Mutating an antibody against an anti-sigma factor antagonist

The target is the anti-sigma factor antagonist of Hydrogenophilales bacterium 28-61-23, possibly just one domain of it: MQIKLEAAPNKAVLKLNGRFDFHSHRDFRTAYEDAMQETGVHEIVIDFQDVDYLDSSALGMLLLLREKSEAVGKTVSLTGLQGMVKQVLEIANFGKLFTVTG

The starting antibody Fv, numbered sequentially along each chain: VH: QVQLVQSGAEVKKPGASVKVSCKASGYVFVVFPVNWVRQAPGQGLEWMGWILAIFDKTNYAQKVQGRVTMTADTSTSTAYMDLRSLRSDDTAVYYCARLDPDFPGGEGMEGAVWGQGTTVTVSS VL: DIVMTQTPLSLSVTPGQPASISCKSSQSLLNSYGYTSLYWYLQKPGQPPQLLIYEASNRASGVPDRFSGSGSGTDFTLKISRVEAEDVGIYYCMQGLQLPYTFGQGTKVEIK

Predicted complex (target, then binder):
């Protein structure tokens, strides 16, 4: 999986590309930890527009991101949900845990 | 807090079945596999299998394949392990656990949480 | 299956003295991402196992710093710098690289 970080006022957008699975965890953690340390960033946005697959470890990584972000007073939003990714996140009821946009 | 609470001790005869329950709380149950591990008296730990509820996926250790069924009730966040055709060498303490080797880092994670154990005694 | 071999199987230690436990795997536990899928557990008398060390060398939350893990590839060591009475129990290494997950035979640590 490739990750592109885009800065915006008050938020960091992590654009994910490809398969979000166990093999992605190091790169994903590095990307969001960098965003989490920025004092001007209050919202971390995970963009799934170009993600075609995710597994249960990806869901666990999102839950860990949420826990760590809340610990430093930052929120996490999910956007670009489609296809299988949208269905999986609905089954896991992530709309109760994350702000879902787009 | 992440917690796994198991059903009580069972005494069974050879040829019977046992169903052990494991109620999870404090985490998103369907996302993480529930592993089952047993320990015969005076012996080490033996992994039996796991269930991943979100995809209704199971994997069983070869030694118990064909005799074990692992299920989950997502509405109660409860996993079950049903072991059939019991033999005396199935006498053990049965644990449910989140082992989470597929989720890197135990730091800030409660992924290695074990239930209190369920003693199953198989005797004629 | 990956065979996990612990030595010694039993260890009697004077309080305050160090202890060292070896775990050897039948194949490398290094995954394709550079992580070592080796875990250490302590099972205290009458209790379920509890995680001490993950990924060969990282202490789990709440584990005292007198516990340390080291090693790579197939050879791993758990060290206790000063054994205390509460450290009594059976120590297990576990590999999580591939199914079935497998444990060492256990090392019983007792106080003299």
């Amino acid at each position: 999986m490739q990750i592109k970080l885009e800065a915006a006022p008050n938020k960091a957008v992590l654009k994910l590309n490809g398969r979000f699975d166990f093999h992605s965890h190091r790169d994903f953690r590095t990307a969001y930890e960098d965003a989490m340390q920025e004092t001007g960033v209050h919202e971390i946005v995970i963009d799934f527009q170009d993600v075609d697959y995710l597994d249960s470890s990806a869901l666990g990584m999102l839950l860990l991101l949420r826990e760590k972000s809340e610990a430093v007073g930052k929120t996490v939003s999910l956007t670009g949900l489609q296809g299988m990714v949208k269905q999986v996140l609905e089954i896991a009821n992530f709309g109760k845990l994350f702000t879902v946009t787009g | 807090q992440v917690q796994l609470v198991q059903s009580g001790a069972e005494v069974k005869k050879p040829g019977a079945s046992v169903k052990v329950s494991c109620k999870a709380s404090g985490y998103v149950f369907v996302v993480f596999p529930v592993n089952w591990v047993r320990q015969a008296p005076g012996q080490g730990l033996e992994w039996m299998g796991w269930i991943l509820a979100i995809f209704d996926k199971t994997n069983y250790a070869q030694k118990v394949q064909g005799r074990v069924t692992m299920t989950a009730d997502t509405s109660t966040s409860t996993a079950y392990m049903d072991l059939r055709s019991l033999r005396s060498d199935d006498t053990a303490v049965y644990y449910c656990a989140r082992l989470d080797p597929d989720f890197p880092g135990g730091e800030g994670m409660e992924g290695a949480v074990w239930g209190q154990g369920t003693t199953v005694t198989v005797s004629s | 299956d990956i065979v996990m071999t612990q030595t010694p199987l039993s260890l009697s230690v004077t309080p305050g003295q160090p202890a060292s436990i070896s775990c050897k795997s039948s194949q490398s536990l290094l995954n394709s991402y550079g992580y070592t899928s080796l875990y250490w557990y302590l099972q205290k008398p009458g209790q379920p196992p509890q995680l001490l060390i993950y990924e060969a060398s990282n202490r789990a939350s709440g584990v005292p710093d007198r516990f340390s893990g080291s090693g790579s590839g197939t050879d791993f060591t758990l060290k206790i710098s000063r054994v205390e009475a509460e450290d009594v129990g059976i120590y297990y290494c576990m590999q999580g690289l591939q199914l079935p997950y497998t444990f060492g035979q256990g090392t019983k640590v007792e106080i003299k």

Every structure and binding effect described here is computed rather than measured.

1. Problem: Heavy Val30, in CDR-H1, rests against the target's Ala92. How does valine 30 to phenylalanine look for predicted binding? Solution: Poor; it deteriorates, and the starting design remains the running best. The variant has no reliable pose, perhaps because a ring is too bulky so close to the target's helix.

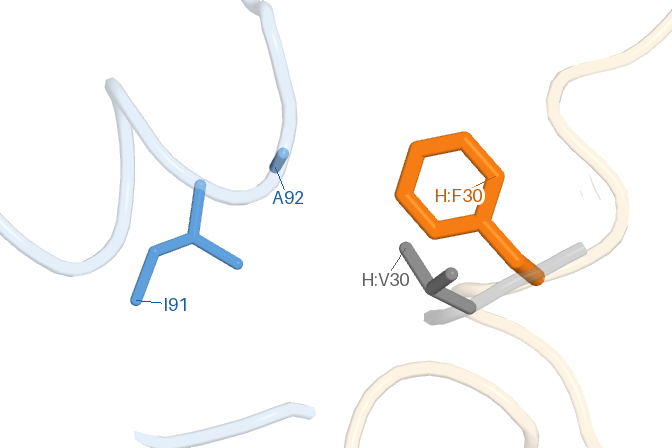
Heavy valine 30 to phenylalanine near target Ile91 and Ala92, with the old side chain gray, the new one orange and the target's residues blue. These views use one predicted model apiece and draw its polar contacts as dashes; a bond that most other predictions lack is treated as absent in the text.

2. Problem: Heavy Phe55, in CDR-H2, lies against the target's Asp55, Ser56 and Val88. Would the phenylalanine 55 to asparagine variant be expected to bind better or worse than the running best? Solution: Worse, so phenylalanine stays. The complex becomes uncertain; a small amide probably cannot cover the surface that the ring does.

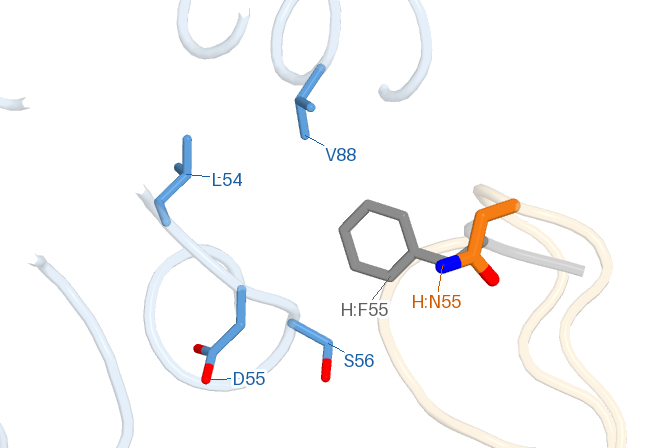
Heavy phenylalanine 55 to asparagine, with target Asp55, Ser56 and Val88.

3. Problem: Light Tyr33, in CDR-L1, packs against the target's His23 and hydrogen-bonds to its side chain and backbone. Judge the tyrosine 33 to glutamate variant: does predicted binding drop? Solution: No, it climbs, and this design becomes the running best. Glu33 gives up those bonds but packs against target Phe22 as well as His23, while its backbone hydrogen-bonds to target Arg26. A flexible side chain may settle better along this helix, and the nearby arginine may suit its charge.

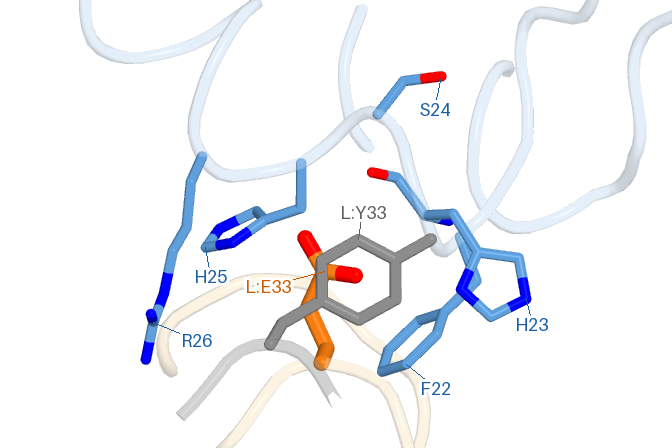
Light tyrosine 33 to glutamate, with target Phe22, His23 and Arg26.

4. Problem: Heavy Asp102, in CDR-H3, leans on the target's Phe22. Does aspartate 102 to asparagine weaken or strengthen the modelled grip? Solution: Neither; it is essentially unchanged, and aspartate stays. Asn102 only grazes target Phe22, and light Glu33 loses touch with that ring, while heavy Phe103 picks up target Met61. The charge at heavy 102 seems dispensable when the shape is kept.

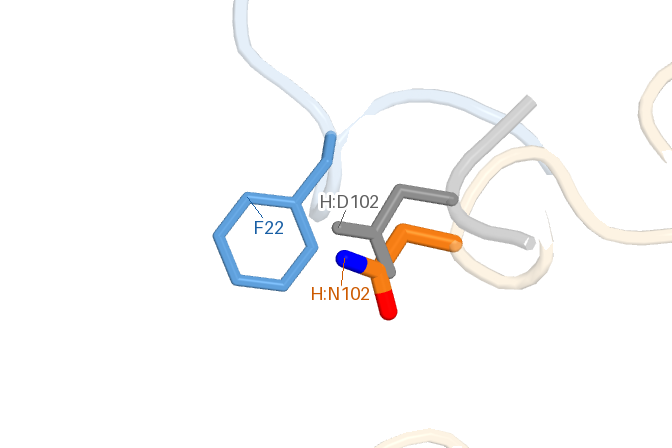
Heavy aspartate 102 to asparagine, with target Phe22.

5. Problem: Heavy Leu52 touches target Ser56, and heavy Glu107 forms salt bridges with target Arg29 and Lys68. Light Gly34 brushes target Arg26, and light Tyr35 packs against target His25. Characterise the predicted effect of combining heavy leucine 52 to alanine, heavy glutamate 107 to arginine, light glycine 34 to lysine and light tyrosine 35 to aspartate. Solution: Unfavourable: binding suffers, and all four are dropped. Neither new heavy residue holds a contact, both light ones merely skim target Arg26, and heavy Phe32 leaves target Gly60. Reversing a charge that faces basic residues is a plausible cost, but no single mutation can be blamed.

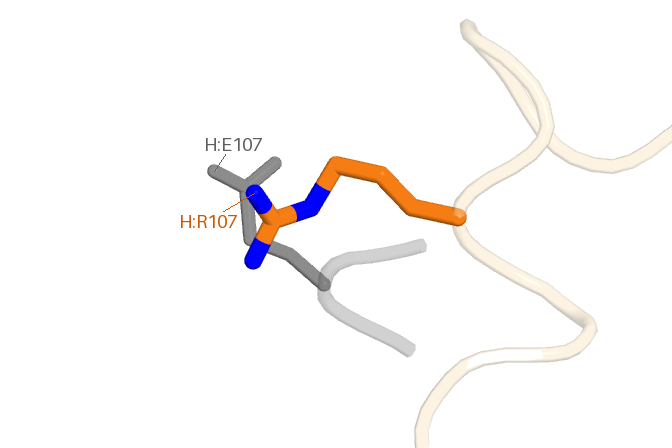
Heavy glutamate 107 to arginine, with the old binder laid onto the new pose and no target residue near enough to draw.

6. Problem: Heavy Gly108, in CDR-H3, makes only glancing contact with the target's Leu64. What is the predicted effect of glycine 108 to proline on binding? Solution: Strongly negative, so glycine stays. No dependable pose emerges. So slight a contact hardly explains this; proline may instead restrict the backbone and misplace the loop.

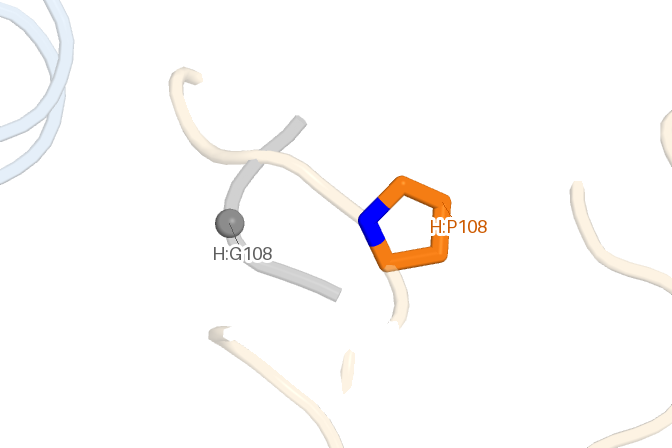
Heavy glycine 108 to proline, laid onto the earlier design's pose, with no target residue near enough to draw.

7. Problem: Heavy Pro104, in CDR-H3, nestles against the target's His25 and Met61. How does proline 104 to aspartate look for predicted binding? Solution: Very poor; it deteriorates sharply, and proline stays. The variant cannot be placed with confidence. Aspartate probably both loosens the loop and brings a charge to a spot that suits a nonpolar ring.

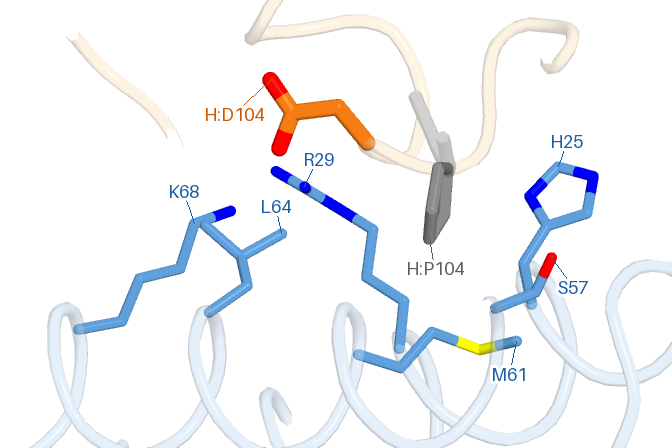
Heavy proline 104 to aspartate, with target His25, Met61 and their neighbours.

8. Problem: Light Tyr35, in CDR-L1, packs against the target's His25. Would the tyrosine 35 to tryptophan variant be expected to bind better or worse than the running best? Solution: Far better, and it becomes the running best. Trp35 spans target Phe22 and His25, while light Glu33 gains packing against target His25 and a hydrogen bond to the backbone of target Arg26. Broader aromatic contact likely helps, even though heavy Phe32 leaves target Gly60 and heavy Glu107 loses its bridge to target Arg29.

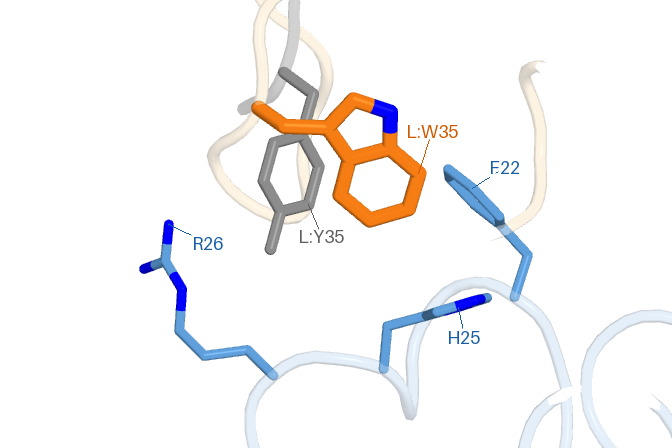
Light tyrosine 35 to tryptophan, with target Phe22, His25 and Arg26.

9. Problem: Heavy Phe55 still covers the target's Asp55, Ser56 and Val88. Judge the phenylalanine 55 to leucine variant: does predicted binding drop? Solution: Yes, steeply, so phenylalanine stays. As with asparagine, the pose is uncertain. Being hydrophobic is apparently not enough here, and the broad, flat ring may be what matters.

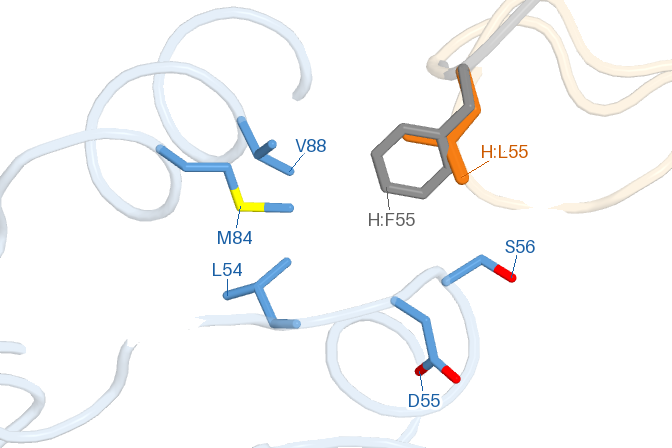
Heavy phenylalanine 55 to leucine, laid onto the earlier design's pose, with target Asp55, Ser56 and Val88.

10. Problem: Heavy Phe103, in CDR-H3, lies over the target's Ser56, Ser57 and Gly60. Does phenylalanine 103 to aspartate weaken or strengthen the modelled grip? Solution: It weakens it greatly and is discarded. There is no trustworthy pose to inspect. These small target residues probably leave a shallow stretch of helix that a ring covers well and a short, charged group does not.

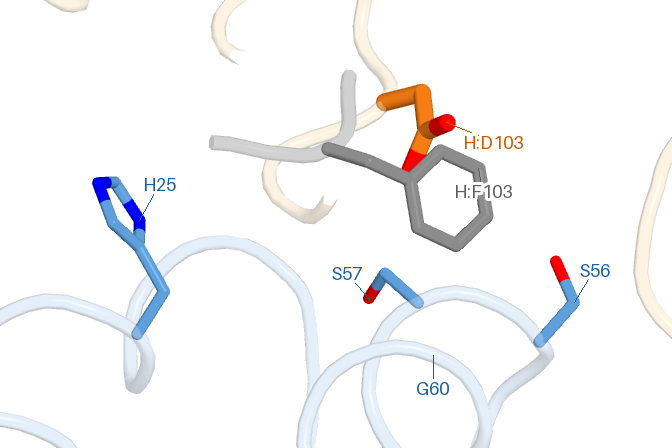
Heavy phenylalanine 103 to aspartate, with target Ser56, Ser57 and Gly60.

11. Problem: Heavy Met109, in CDR-H3, touches the target's Leu64. Characterise the predicted effect of methionine 109 to isoleucine. Solution: Neutral: binding is about the same, and methionine stays. Ile109 makes no lasting contact with the target, which suggests that methionine's contact contributes little.

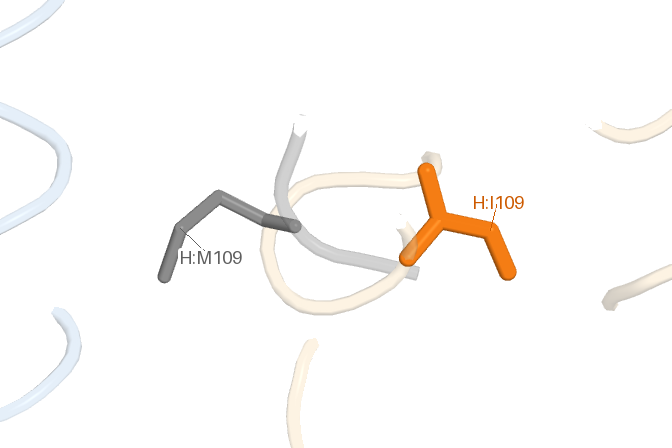
Heavy methionine 109 to isoleucine, with the old binder laid onto the new pose and no target residue near enough to draw.

12. Problem: Light Glu33 packs against the target's Phe22, His23 and His25 and hydrogen-bonds with its Arg26. What is the predicted effect of glutamate 33 to aspartate on binding? Solution: Strongly negative, so glutamate stays. Asp33 hydrogen-bonds to target His23 and keeps its own backbone bond to target Arg26, but loses the packing and the bond to that arginine's backbone. Light Ser32, heavy Asp102 and heavy Phe103 also shed contacts, although heavy Glu107 gains target Arg29 and Leu64. With the charge unchanged, glutamate's extra length is the likely difference.

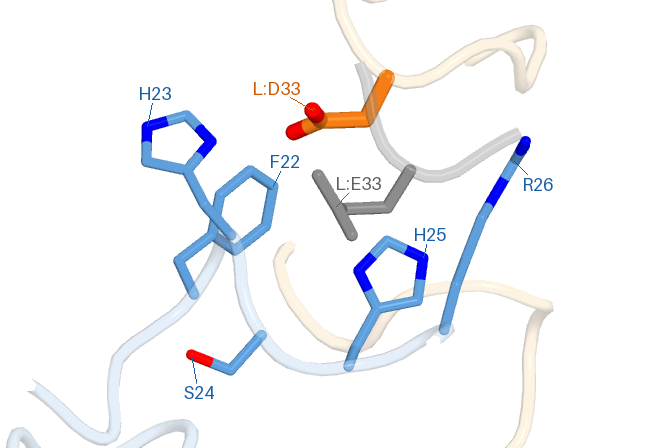
Light glutamate 33 to aspartate, with target Phe22, His23, His25 and Arg26.

13. Problem: Heavy Asp102 now packs against the target's Phe22, and its backbone hydrogen-bonds to the target's His25. How does aspartate 102 to tyrosine look for predicted binding? Solution: Very poor, and aspartate stays. Tyr102 scarcely reaches target Phe22 and lacks the backbone bond. Light Glu33 loses its bond to the backbone of target Arg26 and replaces light Ser32 in bonding to target His23. Since asparagine is tolerated, bulk is a likelier cause than lost charge.

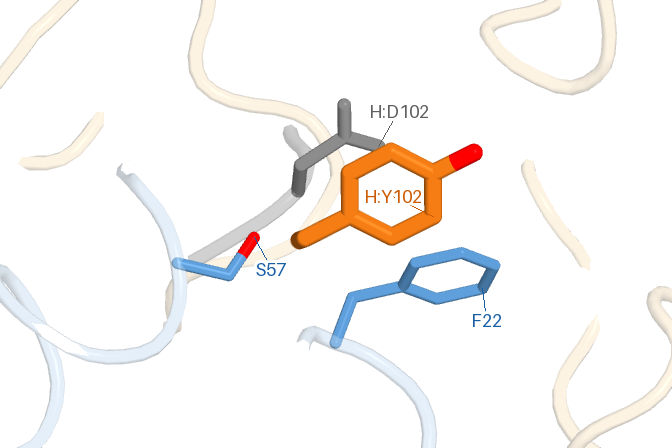
Heavy aspartate 102 to tyrosine, with target Phe22 and Ser57.

14. Problem: Heavy Ile54, in CDR-H2, sits against the target's Val88, Ile91 and Ala92. Would the isoleucine 54 to threonine variant be expected to bind better or worse than the running best? Solution: Far worse, so isoleucine stays. The complex is no longer confidently modelled. Threonine is also branched, but being smaller and polar, it probably fits this hydrophobic helix face poorly.

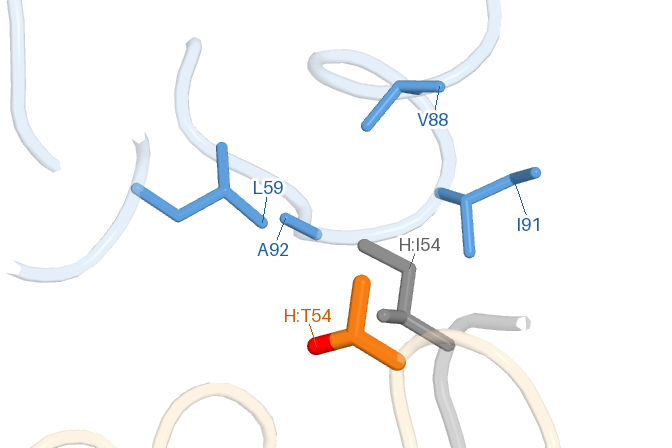
Heavy isoleucine 54 to threonine, with target Leu59, Val88, Ile91 and Ala92.

15. Problem: Heavy Phe103 still rests on the target's Ser56, Ser57 and Gly60. Judge the phenylalanine 103 to glutamate variant: does predicted binding drop? Solution: Yes, heavily, and phenylalanine stays. Again no reliable pose is found. The longer acid fails as aspartate does, which points to the lost ring, the added charge or both.

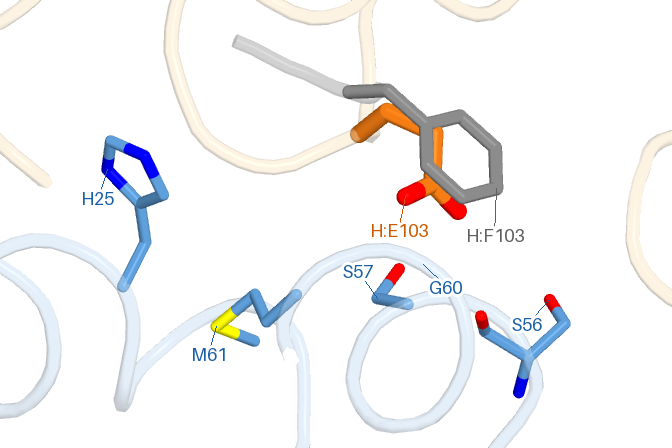
Heavy phenylalanine 103 to glutamate, with target Ser56, Ser57 and Gly60.

16. Problem: Heavy Lys57 and Gly111 have no stable target contact, heavy Gly108 grazes target Glu67, and light Trp35 packs against target Phe22 and His25. Together, do heavy lysine 57 to glutamine, heavy glycine 108 to valine, heavy glycine 111 to lysine and light tryptophan 35 to tyrosine weaken or strengthen the modelled grip? Solution: They strengthen it, and all four enter the running best. Heavy Lys111 forms a salt bridge with target Glu67, and light Tyr35 packs against and hydrogen-bonds to target His25; heavy Gln57 and Val108 make no steady contact. Heavy Pro104 takes over target Phe22 from heavy Asp102 and gains a backbone bond to target His25, which light Glu33 no longer packs against. Heavy Glu107 regains target Arg29. The salt bridges may help, but no mutation can be credited alone, and tyrosine is not shown to beat tryptophan.

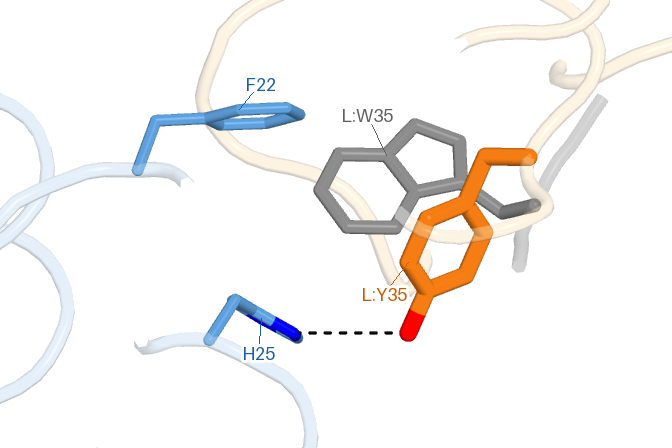
Light tryptophan 35 to tyrosine, with target Phe22 and His25.

17. Problem: Heavy Val31 touches target Leu59, Leu63 and Phe94, and heavy Ile54 touches target Leu59, Val88, Ile91 and Ala92. The backbone of heavy Asp102 hydrogen-bonds to target Ser57, and light Gly34 skims target Arg26. Characterise the predicted effect of combining heavy valine 31 to leucine, heavy isoleucine 54 to tyrosine, heavy aspartate 102 to asparagine and light glycine 34 to aspartate. Solution: Very unfavourable, and none is kept. The pose becomes uncertain. Larger residues at heavy 31 and 54 may crowd the hydrophobic patch, and asparagine 102 alone is neutral in an earlier background, but the cause is not isolated.

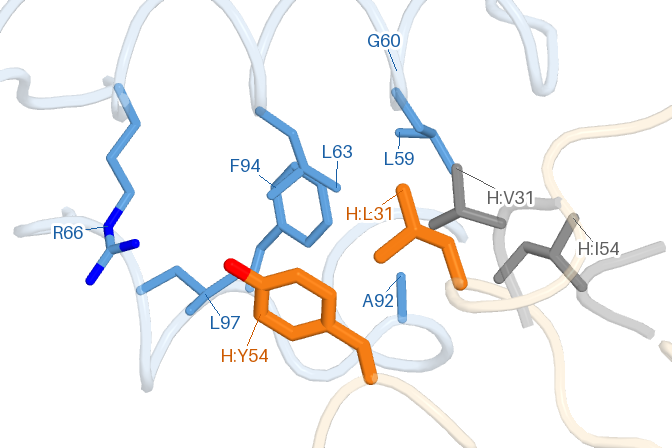
Heavy valine 31 to leucine and isoleucine 54 to tyrosine, with target residues including Leu59, Leu63, Ala92 and Phe94.

The overall best is design 16, which has a confidently modelled interface and is predicted to bind far better than the start. It carries light Glu33 and heavy Gln57, Val108 and Lys111, with light 35 back at tyrosine: VH: QVQLVQSGAEVKKPGASVKVSCKASGYVFVVFPVNWVRQAPGQGLEWMGWILAIFDQTNYAQKVQGRVTMTADTSTSTAYMDLRSLRSDDTAVYYCARLDPDFPGGEVMEKAVWGQGTTVTVSS VL: DIVMTQTPLSLSVTPGQPASISCKSSQSLLNSEGYTSLYWYLQKPGQPPQLLIYEASNRASGVPDRFSGSGSGTDFTLKISRVEAEDVGIYYCMQGLQLPYTFGQGTKVEIK

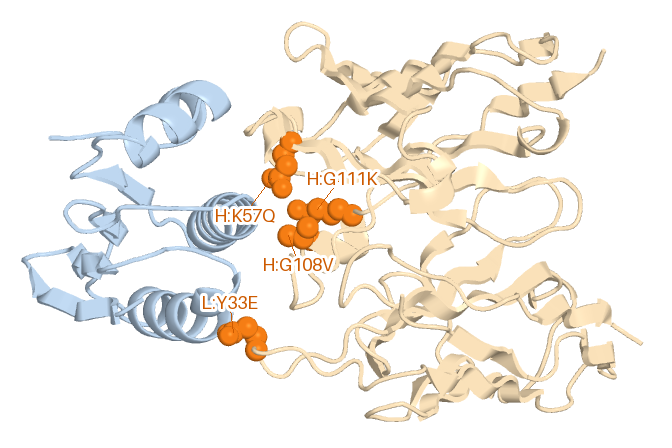
The final complex, with the target pale blue, the binder pale orange and the side chains that differ from the start as orange spheres.

On this target, the predictions favour close nonpolar packing by the heavy chain. Heavy Val28, Val30, Val31, Phe32 and Ile54 cover the helical patch of target Leu59, Leu63, Val88, Ile91, Ala92 and Phe94. Phenylalanine is preferred at heavy 55, against target Asp55 and Val88, and at heavy 103, over target Ser56, Ser57 and Gly60.

Around target Phe22, His23, His25 and Arg26, they favour glutamate at light 33, an aromatic ring at light 35, proline at heavy 104 and a small polar residue at heavy 102. Tryptophan wins the only isolated comparison at light 35, though the best design has tyrosine. That design also pairs heavy Glu107 with target Arg29 and Lys68, and heavy Lys111 with target Glu67, though neither position is tested alone.

The predictions argue against large rings at heavy 30 and 102, threonine at heavy 54, giving up the ring at heavy 55, acids at heavy 103 and 104, proline at heavy 108, and shortening light Glu33.